Swaps in a minibinder against a bacterial short-chain dehydrogenase

The surface covered by the binder was a patchwork of loops and helices, mixing nonpolar side chains with glycines and basic residues. It belonged to a bacterial NAD(P)-dependent dehydrogenase of the short-subunit alcohol dehydrogenase family. All structures and binding effects here, however believable, were computed and not measured.

Target sequence: MELLGRVAVITGAGSGLGRAAAIRLAKQGAQVALLDMDESRLTALADELGEDALAVQTNVADPDSVAAAIEAVLGRFGQIDVCLNAAGVATPGAITNGQESLPLETFRKVIEINLIGLFDVMRQCVTAMASNEPVDGERGVIINVSSGAWDQGQRGQAAYASSKAGVVGLTLPVARDVAKFGVRVVAIAPGLFDTSMASFLPDKVRARLEKMILQPSRLGHPEEFAALVLHIVENQYFNATTISLDAGVRMS

Starting binder, 63 residues in four helices: MSKKELEELVEQAKEYLRELIKMGISPEEVGDFNDALFQLYNFAEETGDKELLELFEKFYKNN

Computed backbone of the complex, before any changes:
């Protein structure tokens, strides 16, 4: 898909990898709908990107919030061509401390945001894509952010790893459902990235994290993630698969 | 990893968590960097360091 004049919906656009992808797609001439809980970060990014950006405060776990956001995007831009689901949370907690169980609501909340909310955004975006005029047989692409945790879960990651494994698990069945509309579905499983949160890591903690990464033995650059997102959008032969972008990191 | 190295990592992890809390960083703002935070959480679980576990609980409290 050529991005000039296309419309991208991006959840989690206010920070991290979602932000980096939003910037990259806008630089390629896309119109970007920036969805996040944090209105101030969204407004700042929208001001930076200019008239081709729309900031929409969105709680992906709230179906009414998602419906209103998609309506606003369609009202402003008239269509949706790309959907990047990068919103997520990762509340840790062991299943028990030996005295008390992990509160079930903690688990439910992670699933509601990372999996159910992702599915809600995706299903509404795909429904909008189905009405697009096809270009070279294509009406849209969905890109979902999983994590290396989906199959390399650590202590305290039962909720997070389950949600991210669910993102991997839905990829093929949704791709099968929407292939007749000319829509592709791809997941990315990122490793460890040098976002703004890494800028004040203590030296020994940073060195320990980088030592876990095989080659290159460094945190990934957010621009490397954004470049993969752009390449998936431009290359129609990516479909129904999960792509690890992790430099061979093994979480132990 | 030597015991000394692990103790230093635990102290630096506490410093990092205290800074996140002081700055008012939300768990949602951490985003995909959460996988790195889980490594620090594992230091707390492995050592049983109560202060580091309490800092994690404070940072991620459900509200």
């Amino acid at each position: 898909m050529e991005l000039l004049g296309r419309v991208a919906v991006i959840t989690g656009a206010g920070s991290g990898l979602g932000r980096a992808a939003a910037i990259r797609l806008a630089k390629q001439g896309a119109q970007v709908a920036l969805l996040d809980m944090d209105e101030s970060r969204l407004t700042a990014l929208a001001d930076e990107l200019g008239e081709d950006a729309l900031a929409v405060q969105t709680n992906v776990a709230d179906p009414d919030s998602v419906a209103a956001a998609i309506e606003a995007v369609l009202g402003r831009f008239g269509q949706i061509d790309v959907c990047l689901n990068a919103a997520g949370v990762a509340t840790p907690g062991a299943i028990t401390n030996g005295q008390e169980s992990l509160p079930l609501e903690t688990f439910r909340k992670v699933i509601e945001i990372n999996l159910i909310g992702l599915f809600d955004v995706m299903r509404q975006c795909v429904t909008a894509m189905a009405s697009n005029e096809p270009v070279d047989g294509e009406r849209g692409v969905i890109i979902n952010v999983s994590s290396g945790a989906w199959d390399q879960g650590q202590r305290g990651q039962a909720a997070y790893a389950s949600s991210k494994a669910g993102v991997v698990g839905l990829t093929l069945p949704v791709a099968r459902d929407v292939a007749k509309f000319g829509v592709r579905v791809v997941a990315i499983a990122p490793g460890l990235f040098d976002t703004s949160m890494a800028s004040f890591l203590p030296d020994k903690v940073r060195a320990r994290l980088e030592k876990m990464i095989l080659q290159p033995s460094r945190l990934g650059h957010p621009e490397e993630f954004a470049a993969l997102v752009l390449h998936i959008v431009e290359n129609q032969y990516f479909n129904a698969t999960t792509i690890s972008l992790d430099a061979g990191v093994r979480m132990s | 990893m030597s015991k000394k190295e692990l103790e230093e990592l635990v102290e630096q992890a506490k410093e990092y968590l205290r800074e996140l809390i002081k700055m008012g960083i939300s768990p949602e703002e951490v985003g995909d960097f959460n996988d790195a935070l889980f490594q620090l959480y594992n230091f707390a679980e492995e050592t049983g360091d109560k202060e580091l576990l309490e800092l994690f609980e404070k940072f991620y409290k459900n509200n």

Each trial was compared with the parent sequence, meaning the best design up to that point. Swapped residues belong to the binder and their contact partners to the target.

1. S26T changed a loop serine that had no lasting contact with the target. Bottom line on S26T: predicted binding unaffected. Threonine found no partner either, so its extra methyl probably had little to act on. Ser26 stayed.

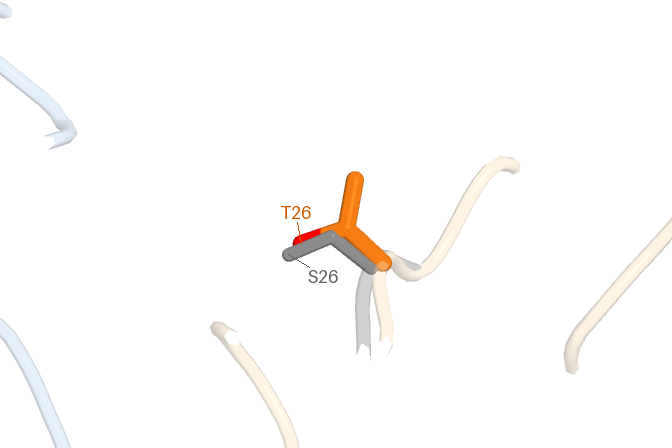
S26T, with no target residue near enough to draw; close-ups show old side chains in gray, new ones in orange and target residues in blue. Here and below, any dashes link polar atoms that lie close in one sampled model; the description keeps to bonds found in a majority of the models.

2. L40I altered a helix 3 leucine resting against Val205. The variant's affinity was estimated to be close to that of the parent sequence. Isoleucine reached the same valine, suggesting that either branching pattern served. Leu40 was retained.

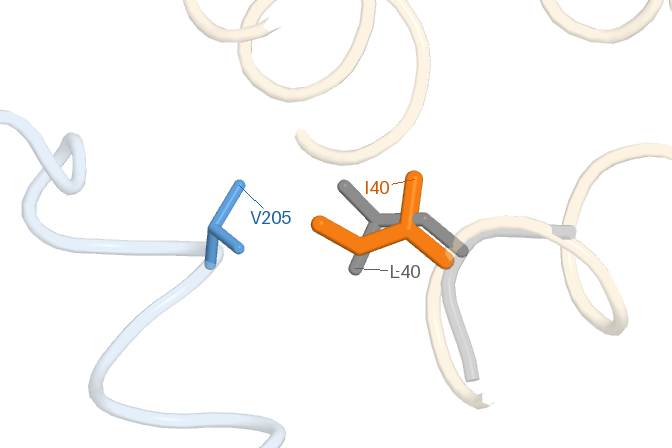
L40I beside target Val205.

3. F56Y added a hydroxyl to a helix 4 ring that grazed Pro92. When modeled, it appeared to leave binding unaffected. Tyrosine sat more fully against the proline, but binder Met1, Gln12 and Leu40 lost contacts, possibly offsetting the gain. The swap was dropped.

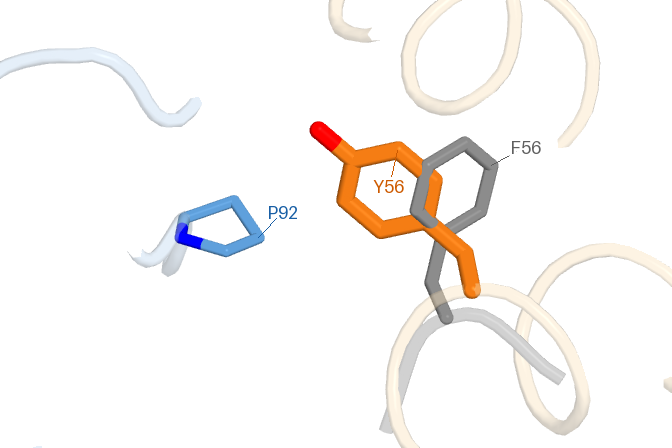
F56Y beside target Pro92.

4. E19D shortened a helix 1 glutamate lying against Phe200. Bottom line: no real change in predicted binding. Aspartate no longer reached the ring, which implied that this contact contributed little. Glu19 stayed.

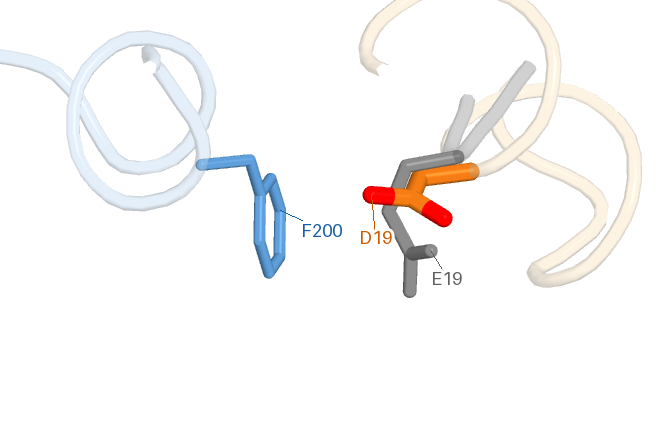
E19D beside target Phe200.

5. F43W enlarged a helix 3 ring that only brushed Arg208. The F43W variant's affinity was estimated to be higher than that of the parent sequence. Tryptophan lay against both Val205 and Arg208, its broad indole probably covering the valine and the long arginine side chain better. Binder Asn42 also moved its hydrogen bond from target Gln154 to the Ser252 backbone. Trp43 was carried forward.

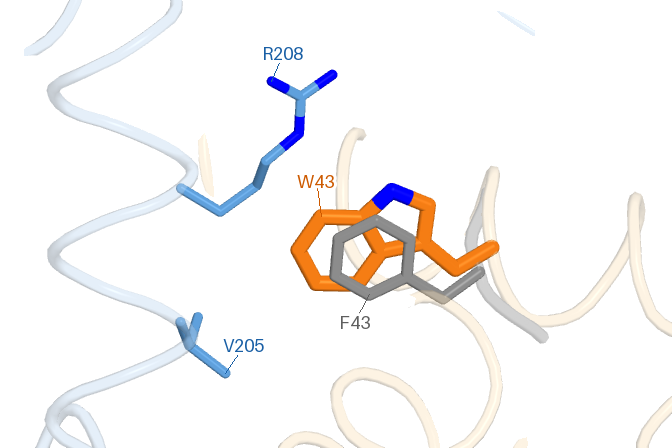
F43W with target Val205 and Arg208.

6. F38L replaced a helix 3 phenylalanine set among Ala90, Pro92, Gly156, Gln157 and Tyr160. What was modeled here appeared to enhance binding. Leucine kept these partners except Gly156, while binder Tyr41, Asn42 and Glu46 gained contacts with target Gly93, Gln154 and Arg155, respectively. The ring may have been too bulky to let the helix settle against these loops. Leu38 entered the parent sequence.

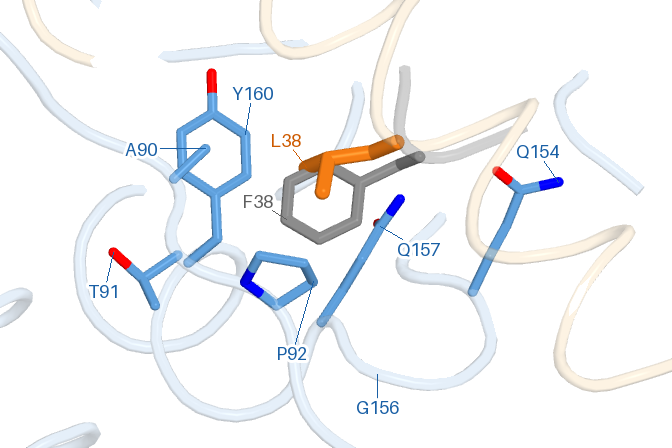
F38L among target Ala90, Pro92, Gly156, Gln157, Tyr160 and their neighbors.

7. L17M/P27M/E45L changed Leu17 in helix 1 and Pro27 in helix 2, neither engaged with the target, and Glu45 in helix 3, which leaned on Arg155. Bottom line on the set: improved predicted binding. Met17 remained unengaged, Met27 reached Val89, and Leu45 still met Arg155. Binder Glu28 also picked up Val89. Added nonpolar contact there was a plausible cause, though no swap was isolated. All three were kept.

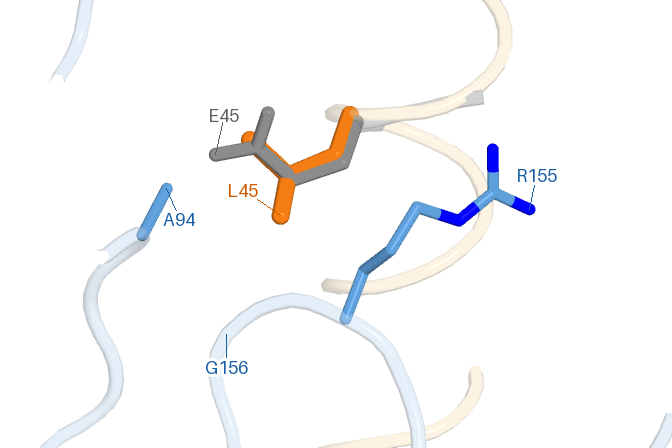
E45L near target Ala94, Arg155 and Gly156.

8. L38G removed the side chain touching Ala90, Pro92, Gln157 and Tyr160. The variant's estimated affinity was about level with that of the parent sequence. Glycine merely skimmed Gln154 and Gln157. Taken with F38L, this suggested that avoiding the ring mattered more than filling the space. Leu38 remained the parent's residue.

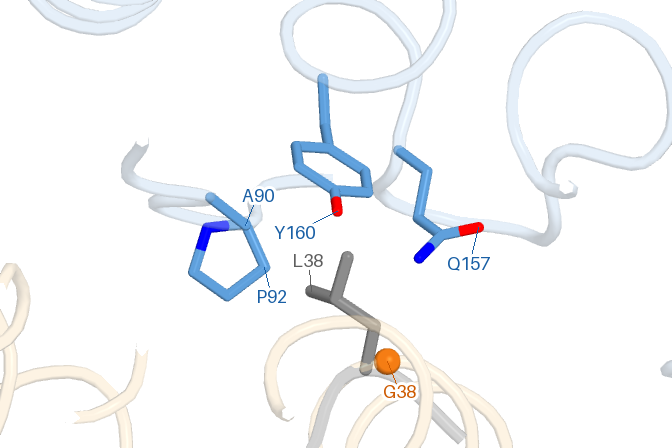
L38G with target Ala90, Pro92, Gln157 and Tyr160.

9. E8R/L45Y/E46K changed Glu8 in helix 1, salt-bridged to Lys204, along with Leu45 and Glu46, both against Arg155, the glutamate through a salt bridge. In the model, the combination appeared to impair binding severely. Tyr45 touched Ala94 and Arg155, and Lys46 hydrogen-bonded to the Ser252 backbone. However, both salt bridges vanished, leaving Arg8 against Lys204 and Lys46 near Arg155. Charge repulsion was the likeliest explanation, although the tyrosine could have contributed. The set was discarded.

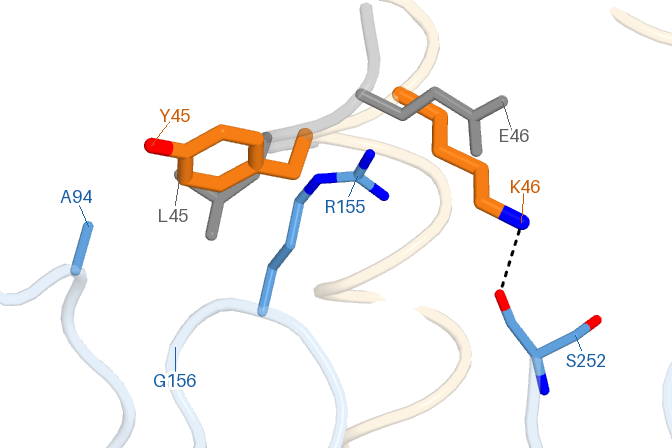
L45Y and E46K near target Ala94, Arg155, Gly156 and Ser252.

10. M23K/N34A/L38G/N63Q changed Met23, which lay on Phe200; Asn34, on Val89, Ala90 and Tyr160; Leu38, on Ala90, Pro92, Gln157 and Tyr160; and the unengaged terminal Asn63. Bottom line: stronger predicted binding. Lys23 kept Phe200, Ala34 kept only Tyr160, Gly38 made glancing contacts, and Gln63 stayed free. Binder Asp35 exchanged its hydrogen bond to Tyr160 for bonds to Gln157 and, through the backbone, Gln154, while binder Val30 reached Met197. Smaller side chains may have let helix 3 reseat, but L38G alone had been neutral, and no single swap could be credited. All four were carried forward.

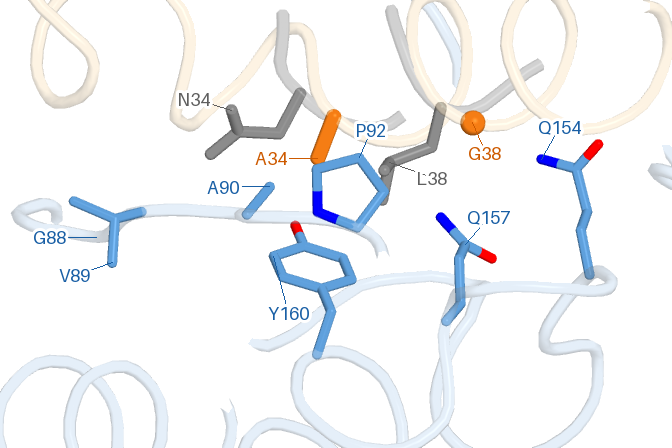
N34A and L38G near target Val89, Ala90, Pro92, Gln154, Gln157 and Tyr160.

11. V30I lengthened a helix 2 valine that touched Met197. Affinity for the target was estimated to be similar to that of the parent sequence. Isoleucine held the same contact, and new ones from binder Glu29 to Ser15 and Met197 brought no evident benefit. Valine seemed sufficient and was retained.

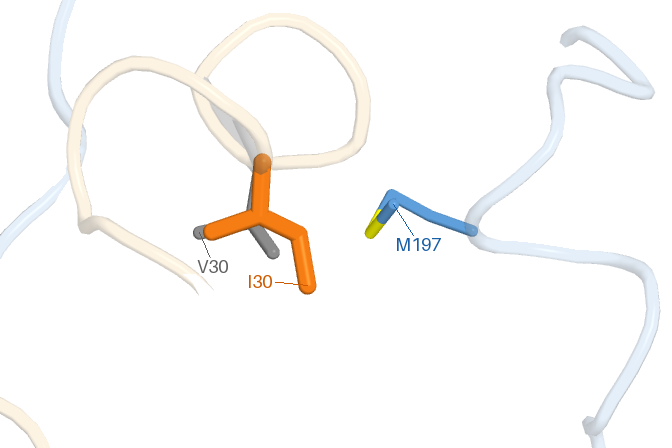
V30I beside target Met197.

12. L9I/A13G/G31N/A36L changed Leu9, which rested on Lys204, Val205 and Arg208, and three small residues with only light contacts: Ala13 with Val205, Gly31 with Gly88, Val89 and Tyr160, and Ala36 with Leu192 and Leu209. As modeled, the set appeared to weaken binding greatly. Asn31 hydrogen-bonded to the Ala86 and Val89 backbones, and Leu36 pressed against both leucines. Yet Ile9 lost Val205, binder Gln12 lost its bond to that valine's backbone, and binder Asp35 lost its bonds to Gln154 and Gln157. Added bulk may have displaced the binder, or Gly13 may have loosened helix 1. None was kept.

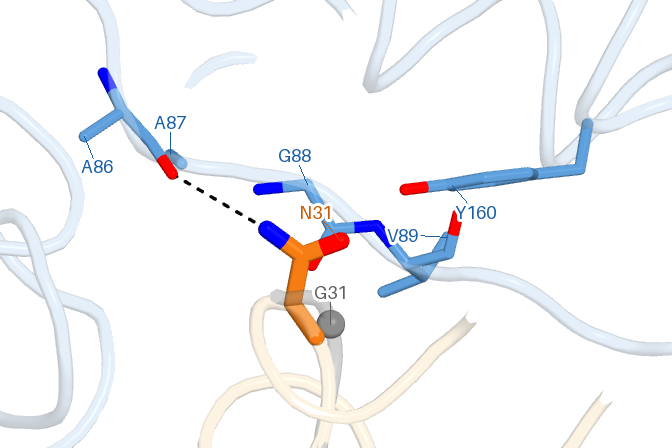
G31N near target Ala86, Ala87, Gly88, Val89 and Tyr160.

13. A13K/D32V/Q39E/Y41F changed Ala13, which skimmed Val205; Asp32, hydrogen-bonded to the target's Leu17 backbone; Gln39, against Leu209, Met212 and Met251 with a backbone bond to Gln154; and Tyr41, on Pro92, Gly93 and Gly156. Bottom line: far poorer predicted binding. The binder could not be placed reliably, so no new contacts were available to explain the result. Putting a charge among nonpolar partners at 39 and removing the polar group at 32 were possible causes. The parent sequence stood.

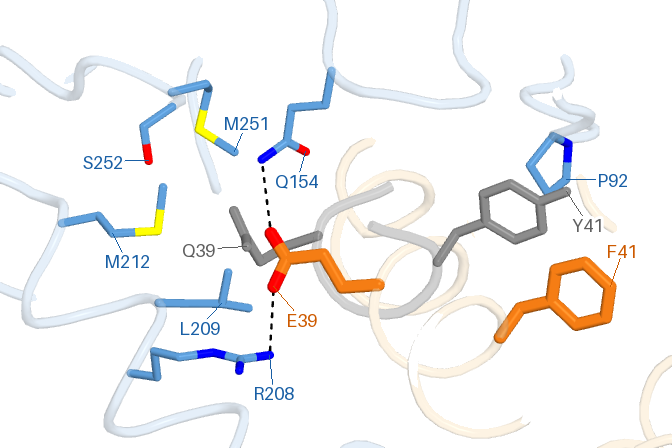
Q39E and Y41F near target Pro92, Gln154, Leu209, Met212 and Met251.

14. A13S/E19I/K22S changed three helix 1 residues: Ala13, lightly touching Val205; Glu19, against Phe200; and Lys22, which had no regular partner. The variant's affinity was estimated to be near that of the parent sequence. Ser13 and Ile19 kept the old contacts, and Ser22 made none. As with E19D, position 19 seemed tolerant. The swaps were not adopted.

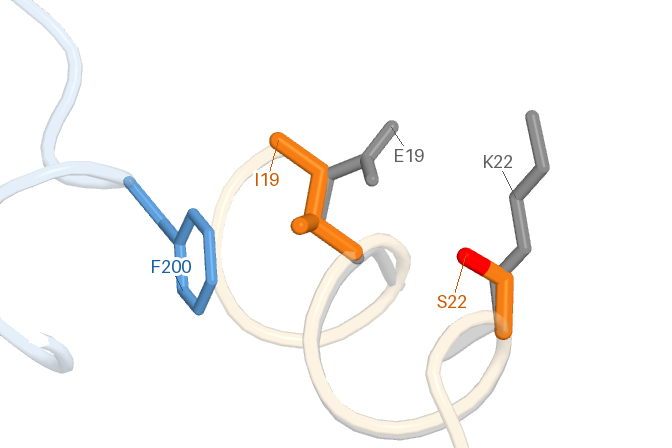
E19I and K22S near target Phe200.

15. M27K/G31S/A34N/L45E changed Met27, on Val89; Gly31, just reaching Gly88, Val89 and Tyr160; Ala34, on Tyr160; and Leu45, on Ala94 and Arg155. What was modeled in this case appeared to impair binding. Lys27 still met Val89, Ser31 met Gly88, Asn34 added Ala90, and Glu45 lost Ala94. Binder Asp35 lost its contacts with Gln154, Gln157 and Met251, as might happen if larger residues at 31 and 34 shifted it. The shares of the individual swaps were unresolved, and the set was dropped.

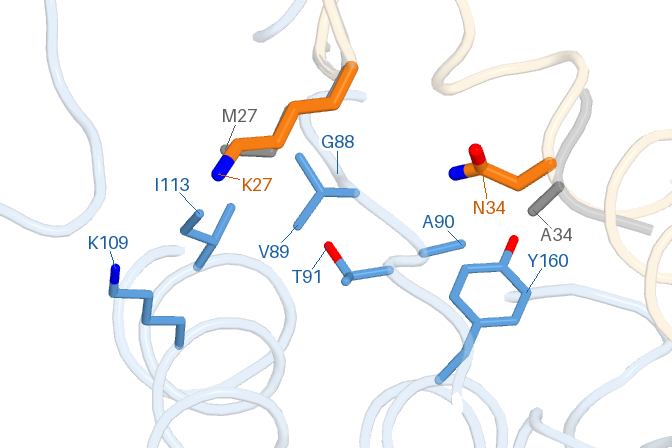
A34N and M27K near target Gly88, Val89, Ala90, Lys109, Ile113 and Tyr160.

16. E15L/L40T/L45G changed Glu15 and Leu40, which made faint contact with Pro202 and Val205 respectively, and Leu45, against Ala94 and Arg155. Bottom line on these swaps: much weaker predicted binding. Leu15 had no partner, Thr40 still grazed Val205, and Gly45 gave up nearly all of leucine's contact. Binder Gln12 lost its hydrogen bonds to the Lys204 and Val205 backbones. Threonine and glycine, both poorer helix formers than leucine, may also have destabilized helix 3. None was retained.

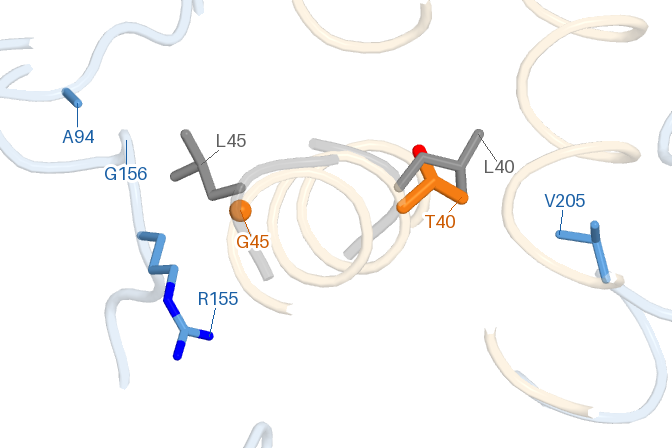
L45G and L40T near target Ala94, Arg155, Gly156 and Val205.

The best design overall came from trial 10 and carried L17M/M23K/P27M/N34A/L38G/F43W/E45L/N63Q. It was predicted to bind far better than the start, with a confidently modeled interface.

Final sequence: MSKKELEELVEQAKEYMRELIKKGISMEEVGDFADALGQLYNWALETGDKELLELFEKFYKNQ

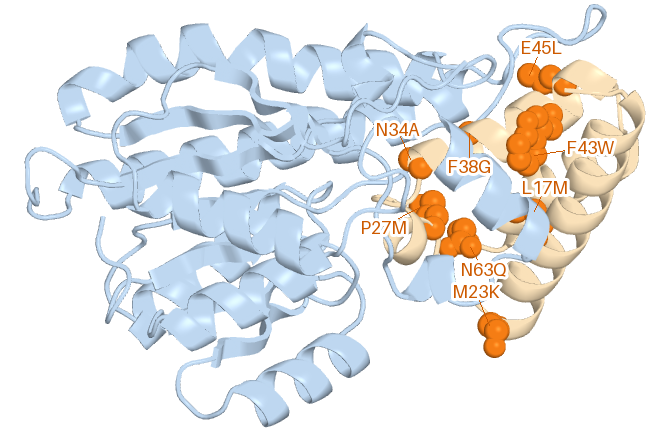
The whole final complex, with the target in pale blue, the binder in pale orange and side chains that differ from the start as orange spheres.

The predictions favored a large aromatic at binder position 43, over target Val205 and Arg208, and leucine or glycine rather than phenylalanine at 38. Single swaps supported those choices. Combined swaps pointed less firmly to nonpolar residues at 27 and 45, facing target Val89 and Ala94, to acids at 8 and 46, facing target Lys204 and Arg155, and to small residues at 31, 34 and 36.

Binder Gln12 and Asp35 supplied hydrogen bonds that were often lost in poorer variants. Binder Tyr16 and Phe33 covered the target's stretch around Met197 and Leu201, and Tyr41 and Tyr60 covered Pro92, though none was tested alone. Positions 19, 26 and 30 seemed to offer little gain. The predictions argued against positive charge beside the target's basic residues, crowding near binder Asp35, and stripping the leucines from helix 3 at 40 and 45 together.